The chemistry of this site pulls a binder two ways. Helices on the target line up acidic residues (Glu20, Glu21, Asp23, Glu27) beside greasy ones (Ala24, Ile25), while nearby lie a positive charge, Arg30, and a patch containing Met31, Trp40, Ala43 and Tyr45. A binder has to bury the greasy parts without leaving the charged ones unanswered.

The target is an N-terminal domain-containing protein from Lachnospiraceae, and the binder is a nanobody. Every structure and outcome here is computed, not measured in a laboratory. Residues are counted sequentially along each chain, not by an antibody numbering scheme.

Target sequence: MTNTQIIISEAIANGIYTKEEVDAILESGRMIPVHTFQTWKSAGYIVRKGEHAKITTRLWKFTNKKAGEADGDADGEANNHYYLAKAFLFTADQVEKIATA
Starting nanobody: QVQLAESGGGLVQAGGSLRLSCAASGRLSSFVHTGWFRQAPGKERDFVAGISQGSGIPYYADSVKGRFTITRDNYKNTLYLQMDSLKPEDTAVYYCKGLSLGRDPYTASSVWGQGTLVTVSS

Here is the predicted structure of the unmutated complex.
Amino acid sequence: MTNTQIIISEAIANGIYTKEEVDAILESGRMIPVHTFQTWKSAGYIVRKGEHAKITTRLWKFTNKKAGEADGDADGEANNHYYLAKAFLFTADQVEKIATA
Amino acid sequence: QVQLAESGGGLVQAGGSLRLSCAASGRLSSFVHTGWFRQAPGKERDFVAGISQGSGIPYYADSVKGRFTITRDNYKNTLYLQMDSLKPEDTAVYYCKGLSLGRDPYTASSVWGQGTLVTVSS
């Protein structure tokens, strides 16, 4: 089960989106907007002060010996060289874009 | 942002019908998904029916299948919920919801109407 599949399953189970809403988002070519704090920050967003994770789950995390590796991109294949770690997920209504201009 | 406003609620006897309307302040087609939710007193808000902009295929909660019909009129920018064979357990405040995706690929907004009360008496 990939991180994307875990996030989708958790978003539906926790009532963040219905299955049909998820389908509509995915058909638009987008990921559902449910991410860890780090993923939001990498995309240019910060979780607003006082917000708490809507979902606590476990996601695949890559271990490496150097900076940079992490990738849940093994789209789907979080097998060898990966381990499940606790993750806190935030929704789009809990974040704000960091101003850039 | 496009705003939503519900109307058409009221008091009706069990077995009766009502049609709810949800008027958008702009283009209803700007939402990738629109739907109806309801909240009975003391309960959480529950999904009732939805319809996506792309496919146009409606989807219903099991409790309302065969009795409720959702339709979207992009010309009038209005979402409808036709409610037939109403039961006392359908009593709730009904909310219209639109899901909008931002220009930014990481963002989405949920827009809710203010709700319209439906009371079904036995």

Problem: Pro105 sits in CDR3, the nanobody's longest binding loop. Would the smallest residue serve better there than a rigid one, as in P105G?

Solution: With P105G, the modelled interface improves. Pro105 only grazes the target's Arg30, whereas Gly105 offers it a backbone hydrogen bond. Asp104 loses its own backbone bond to Arg30 and its salt bridge with the binder's Lys97, but Thr107 gains a backbone bond to Arg30. Glycine's flexibility probably helps the loop settle. The mutation is kept.

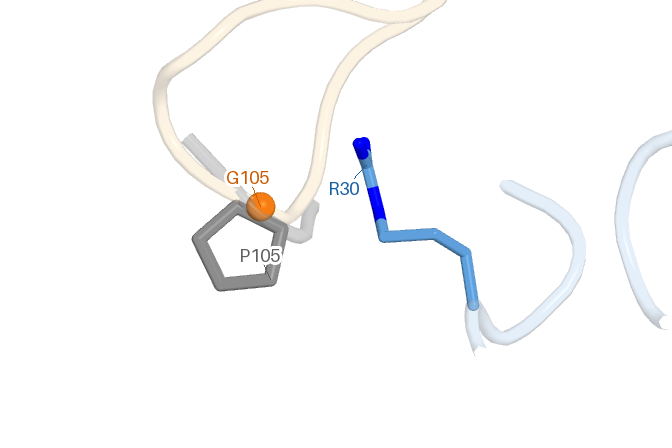
Close-up of P105G beside the target's Arg30, with the old side chain in gray, the new one in orange and the target in blue. Only one of the repeated predictions is pictured each time, with dashes for its possible hydrogen bonds; the text follows the consensus of the predictions, so the two can differ.

Problem: Ala108 lies near the end of CDR3. Can its small side chain be removed altogether, with A108G?

Solution: The modelled interface deteriorates badly in the A108G mutant. Ala108 itself makes only light contact with the target's Tyr17, Pro33 and Ala92, and Gly108 loses Tyr17. More telling, the backbone bonds from Gly105 and Thr107 to Arg30 disappear, even though Tyr106 picks up Met31 and His35. Extra flexibility here may unsettle the loop. Ala108 stays.

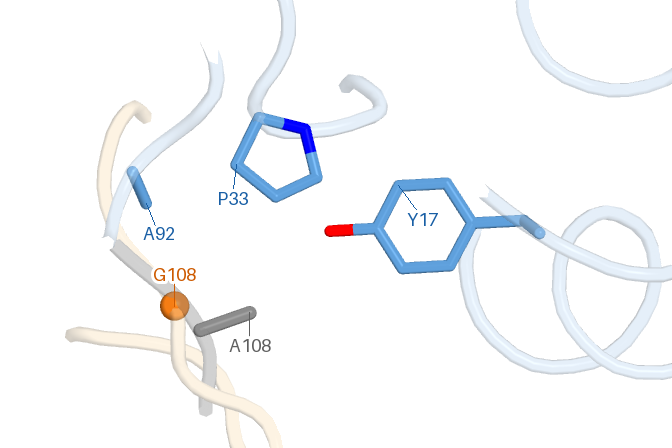
Close-up of A108G, with the target's Tyr17, Pro33 and Ala92.

Problem: Arg30 on the target is positively charged. What does a negative side chain at CDR3 position 105 do, as in G105E?

Solution: G105E makes the modelled interface deteriorate. Gly105's backbone bond to Arg30 goes, and Glu105 merely skims Arg30 and Met31 without forming a salt bridge. Asp104 regains a backbone bond to Arg30 while Thr107 loses one. Opposite charge alone apparently does not repay the lost glycine. The best design so far keeps Gly105.

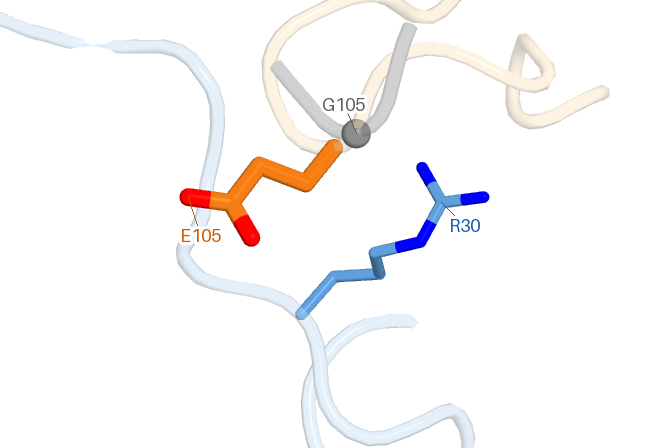
Close-up of G105E, with the target's Arg30.

Problem: Leu99 is a greasy residue early in CDR3. Is there room for an aromatic ring in its place, with L99F?

Solution: There seems not to be: for the L99F mutant the modelled interface deteriorates badly. Leu99 nestles against the target's Tyr17, Glu21 and Ile25, but with Phe99 the model cannot settle on a trustworthy arrangement, so no new contacts can be read. The larger ring may simply be too bulky. Leu99 remains.

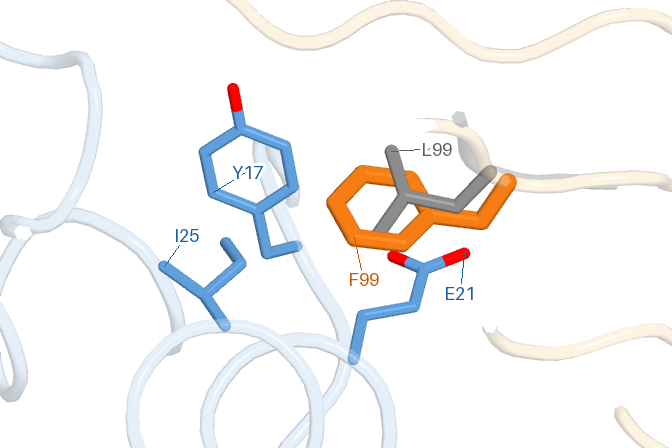
Close-up of L99F, with the target's Tyr17, Glu21 and Ile25.

Problem: His33 belongs to CDR1. Should the ring at this position be polar or purely greasy, as H33F would make it?

Solution: H33F improves the modelled interface. Both rings lie against the target's Glu20, Glu21 and Ala24, so the direct contacts are unchanged. Around Phe33, however, Val32 and Ser52 now touch Ala24, and Ser52 hydrogen-bonds to Glu27. A less polar ring plausibly suits burial beside Ala24. Phe33 joins Gly105 in the best design so far.

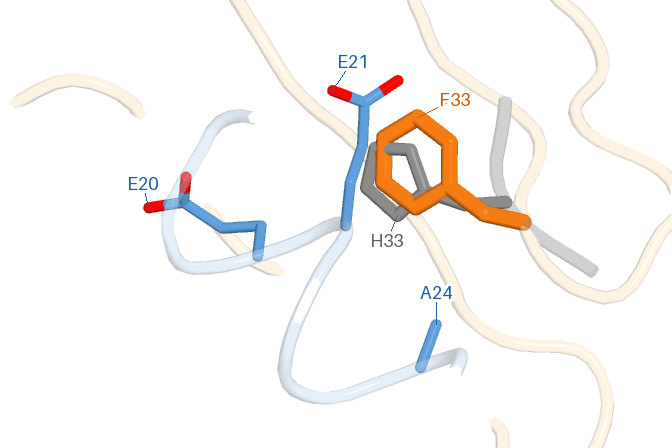
Close-up of H33F, with the target's Glu20, Glu21 and Ala24.

Problem: Does CDR1 position 33 need an aromatic ring, or just something greasy? F33L tests this.

Solution: The F33L mutant fares far worse, its modelled interface deteriorating sharply. Leu33 still reaches the target's Glu21 and Ala24 but gives up Glu20. Nearby, Phe37 loses Thr18, Phe47 loses Glu20 and Ser52 loses Ala24. Leucine is greasy too, so the missing aromatic ring is the likelier culprit. Phe33 is retained.

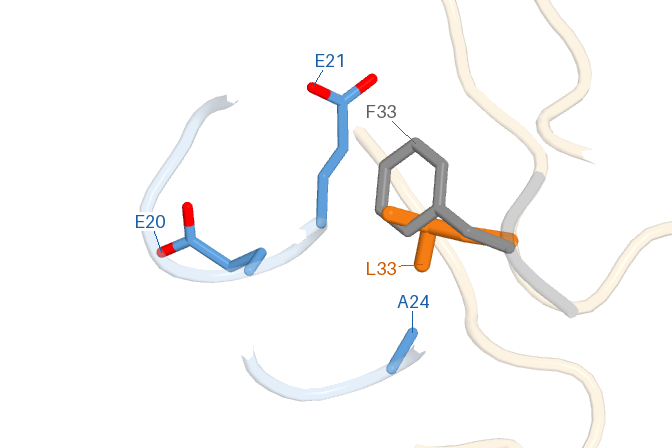
Close-up of F33L, with the target's Glu20, Glu21 and Ala24.

Problem: The target's helices carry many acidic residues. Does a positive charge in CDR2 exploit them, as in Q53R?

Solution: Q53R leaves the modelled interface about where it was. Gln53 has no steady contact with the target, and Arg53 finds only a glancing one with Ser28, not a salt bridge. Val32 meanwhile lets go of Ala24. The new charge appears to find no acidic partner, so the mutation is not adopted.

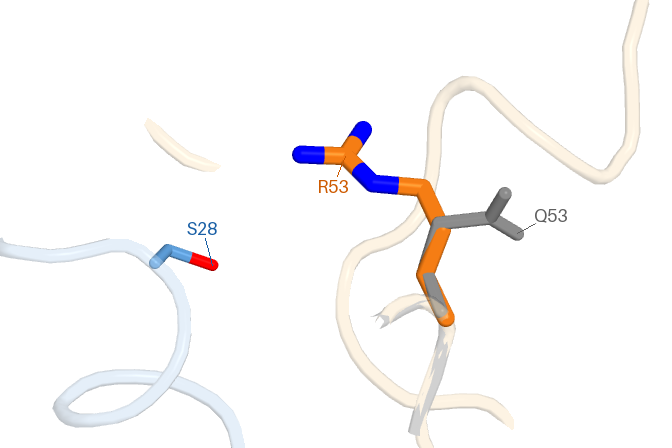
Close-up of Q53R, with the target's Ser28.

Problem: Can the end of CDR3 be made greasier at two positions together, with D104L + A108M?

Solution: In the D104L + A108M mutant, the modelled interface deteriorates badly. Asp104 had a hydrogen bond and close contact with the target's Tyr45; Leu104 has neither and only brushes Met31. Met108 does gain Tyr17 and Ala92 alongside Pro33. Losing the polar partner for Tyr45 may matter, but the pair cannot be separated. Neither mutation is carried forward.

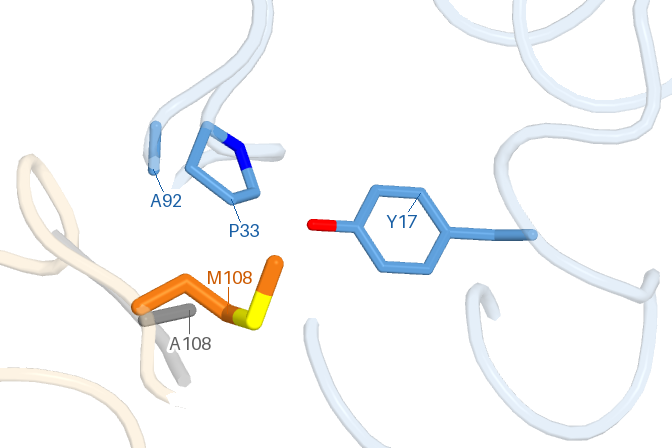
Close-up of A108M from the double mutant, with the target's Tyr17, Pro33 and Ala92.

Problem: What if one CDR3 residue becomes polar while another loses its ring, as in L101Q + Y106L?

Solution: L101Q + Y106L makes the modelled interface deteriorate badly. Leu101 covers the target's Ile25 and Arg30, but Gln101 keeps only Arg30. Tyr106 rests on Ala43, where Leu106 makes just faint contacts with Pro33, Trp40 and Ala43. Both changes plausibly weaken greasy packing, though their shares are unknown. Leu101 and Tyr106 stay.

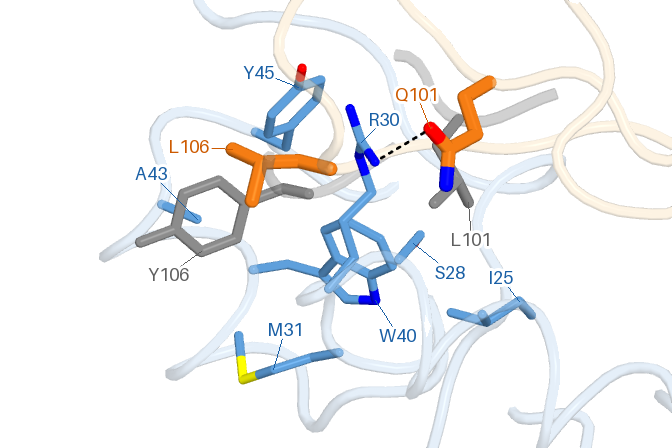
Close-up of L101Q + Y106L, with target residues including Ile25, Arg30, Trp40, Ala43 and Tyr45.

Problem: Could a greasier ring in CDR3 accompany a leucine in CDR1? The mutant is F33L + Y106F.

Solution: It fares far worse, and the modelled interface deteriorates heavily. Phe106 keeps the target's Ala43 and adds His35, but Leu33 loses Ala24, and Ser52 and Ser55 drop their hydrogen bonds to Glu27. F33L was also damaging alone, so Y106F evidently does not rescue it; its own effect stays unknown. The best design so far is unchanged.

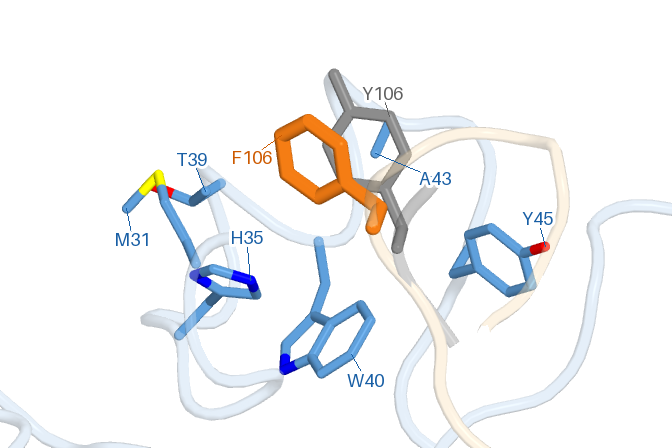
Close-up of Y106F from the double mutant, with target residues including Met31, His35, Trp40, Ala43 and Tyr45.

Problem: Can CDR3 gain from a reshaped greasy residue plus a longer, less polar one, with L101I + T107M?

Solution: With L101I + T107M, the modelled interface improves. Ile101 keeps the target's Ile25 and Arg30 and adds a backbone hydrogen bond to Arg30, replacing one from Gly102. Met107 stays on Tyr45, as Thr107 did, while Tyr106 extends to Met31 and Trp40. More greasy surface may help, but credit cannot be divided. Both mutations are kept.

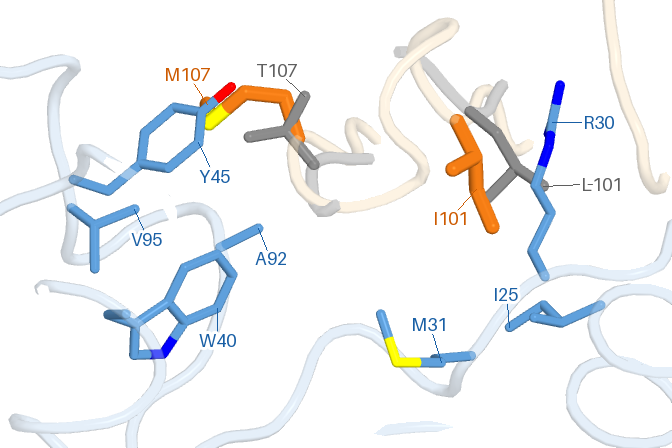
Close-up of L101I + T107M, with target residues including Ile25, Arg30, Met31, Trp40 and Tyr45.

Problem: CDR3 has changed since arginine was last placed in CDR2. Does Q53R behave differently now?

Solution: Again, Q53R produces essentially no change in the modelled interface. Gln53 still lacks a steady contact, and Arg53 now sits near the target's Arg30, a like charge that should be mildly unwelcome. Gly102 regains its backbone bond to Arg30, which could offset that. Gln53 stays.

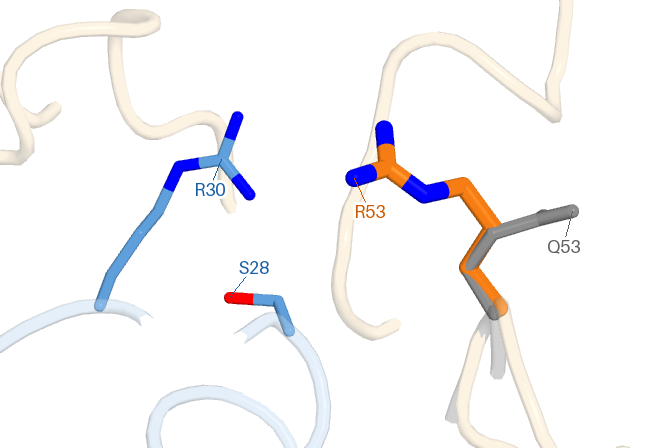
Close-up of Q53R, with the target's Ser28 and Arg30.

Problem: Ile57 is a greasy residue in CDR2. Does it matter if it turns smaller and more polar, with I57T?

Solution: I57T barely shifts the modelled interface. Neither Ile57 nor Thr57 has a steady contact with the target, which fits the flat result. Tyr59 does pick up Asp23, without visible benefit. Ile57 is left in place.

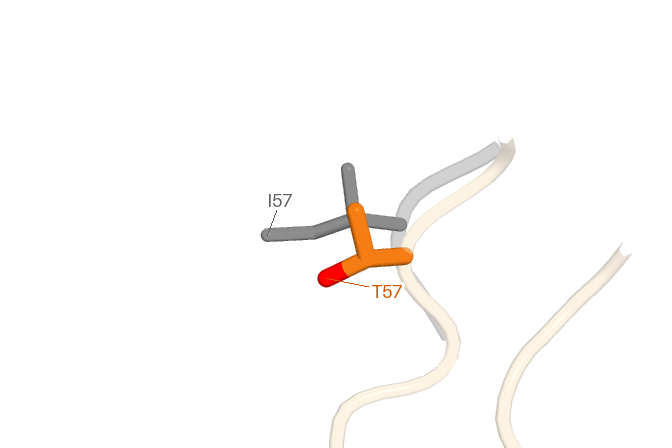
Close-up of I57T, where no target residue is close enough to be drawn.

Problem: Could an aromatic ring replace the acid at CDR3 position 104, as in D104Y?

Solution: The modelled interface deteriorates in the D104Y mutant. Asp104 both touches and hydrogen-bonds to the target's Tyr45; Tyr104 has no steady contact at all. Ile101 reaching Pro33 and a backbone bond from Gly102 to Arg30 do not make up for it. A small acid seems to suit this spot better than a large ring. Asp104 remains.

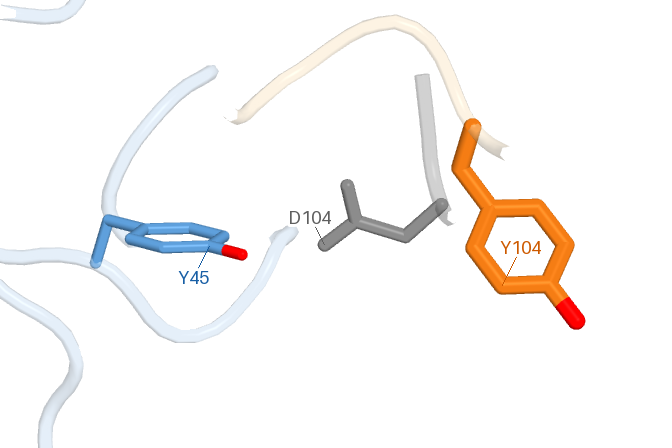
Close-up of D104Y, with the target's Tyr45.

Problem: Ser55 is a short polar residue in CDR2. Does a longer one do more, with S55Q?

Solution: S55Q leaves the modelled interface roughly level. Ser55 bonds to the target's Glu27 through both backbone and side chain. Gln55 keeps the backbone bond and swaps the other for closer packing on Glu27, while Tyr59 gains Asp23. One polar side chain appears to stand in for the other. Ser55 stays.

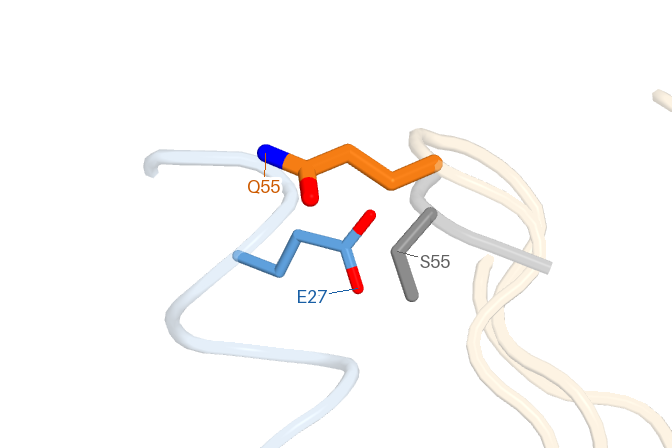
Close-up of S55Q, with the target's Glu27.

Problem: With Arg30 close by, would an acid at CDR3 position 101 beat a greasy residue? I101E asks directly.

Solution: I101E makes the modelled interface deteriorate badly, although Glu101 does form a salt bridge with the target's Arg30. The cost is Ile101's contact with Ile25 and its backbone bond to Arg30; Ser55 also loses its backbone bond to Glu27. Burying a charge near greasy Ile25 is probably unfavorable. Ile101 is retained.

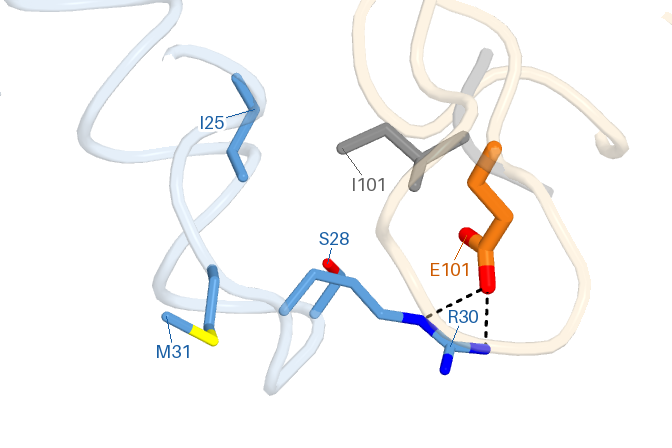
Close-up of I101E, with the target's Ile25, Ser28, Arg30 and Met31.

Problem: If CDR3 position 99 becomes slightly smaller but stays greasy, as in L99V, is anything lost?

Solution: Little seems to be: the modelled interface holds steady with L99V. Leu99 touches the target's Tyr17 and Ile25; Val99 trades Tyr17 for Glu21 and keeps Ile25. Val32 also reaches Ile25, and Ile101 reaches Pro33. A compact greasy side chain apparently suffices. Leu99 stays in the best design so far.

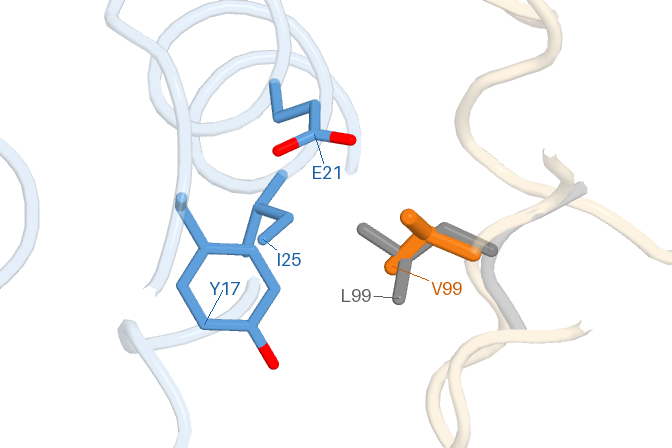
Close-up of L99V, with the target's Tyr17, Glu21 and Ile25.

Problem: Do two polar changes in CDR2 achieve more together, in the S55Q + I57T mutant?

Solution: Together, S55Q + I57T still leave the modelled interface about even. Gln55 packs on the target's Glu27 but loses both of Ser55's hydrogen bonds, and Thr57 only skirts Glu27. New contacts from Val32 to Arg30, Tyr59 to Asp23 and Ile101 to Pro33 may balance the loss. Neither mutation is adopted.

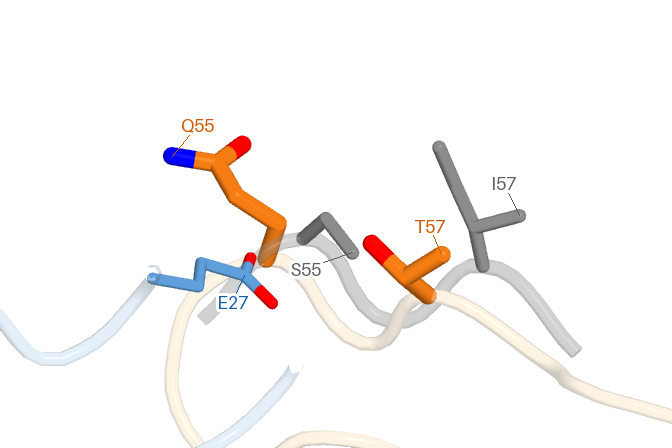
Close-up of S55Q + I57T, with the target's Glu27.

The overall best design therefore carries P105G, H33F, L101I and T107M, and its modelled interface is far better than the starting one.

Final nanobody: QVQLAESGGGLVQAGGSLRLSCAASGRLSSFVFTGWFRQAPGKERDFVAGISQGSGIPYYADSVKGRFTITRDNYKNTLYLQMDSLKPEDTAVYYCKGLSIGRDGYMASSVWGQGTLVTVSS

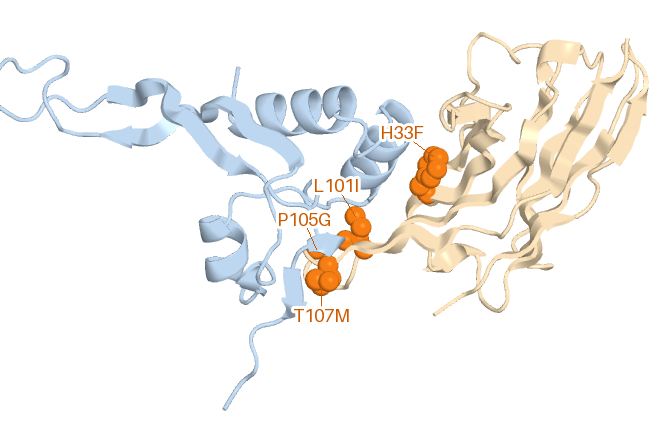
The whole final complex, with the target in pale blue, the binder in pale orange and the side chains that differ from the start as orange spheres.

What does this target want from a binder? The predictions favor an aromatic, greasy ring at position 33, against Glu20, Glu21 and Ala24; leucine is a poor substitute. At 99 they favor a compact greasy side chain facing Ile25, with leucine and valine about equal and phenylalanine to be avoided. Position 101 should also be greasy, to cover Ile25 beside Arg30. Glutamate fails there despite its salt bridge, and glutamine fails in a pair.

Position 104 favors aspartate, which answers Tyr45. Glycine is preferred at 105 over proline or glutamate, and alanine at 108 over glycine; methionine at 108 was tried only alongside D104L. Tyr106 spans Met31, His35, Trp40, Ala43 and Tyr45 in the final model, but its replacements were never tested alone. Methionine at 107 looks favorable only in company with L101I.

In CDR2, Ser55 and Ser52 bond to Glu27, yet glutamine at 55 does as well as serine, and positions 53 and 57 hardly respond. The broad lesson the predictions favor is to fit greasy side chains closely around Ala24 and Ile25, keep the polar contact with Tyr45, and not expect an added charge to pay for itself.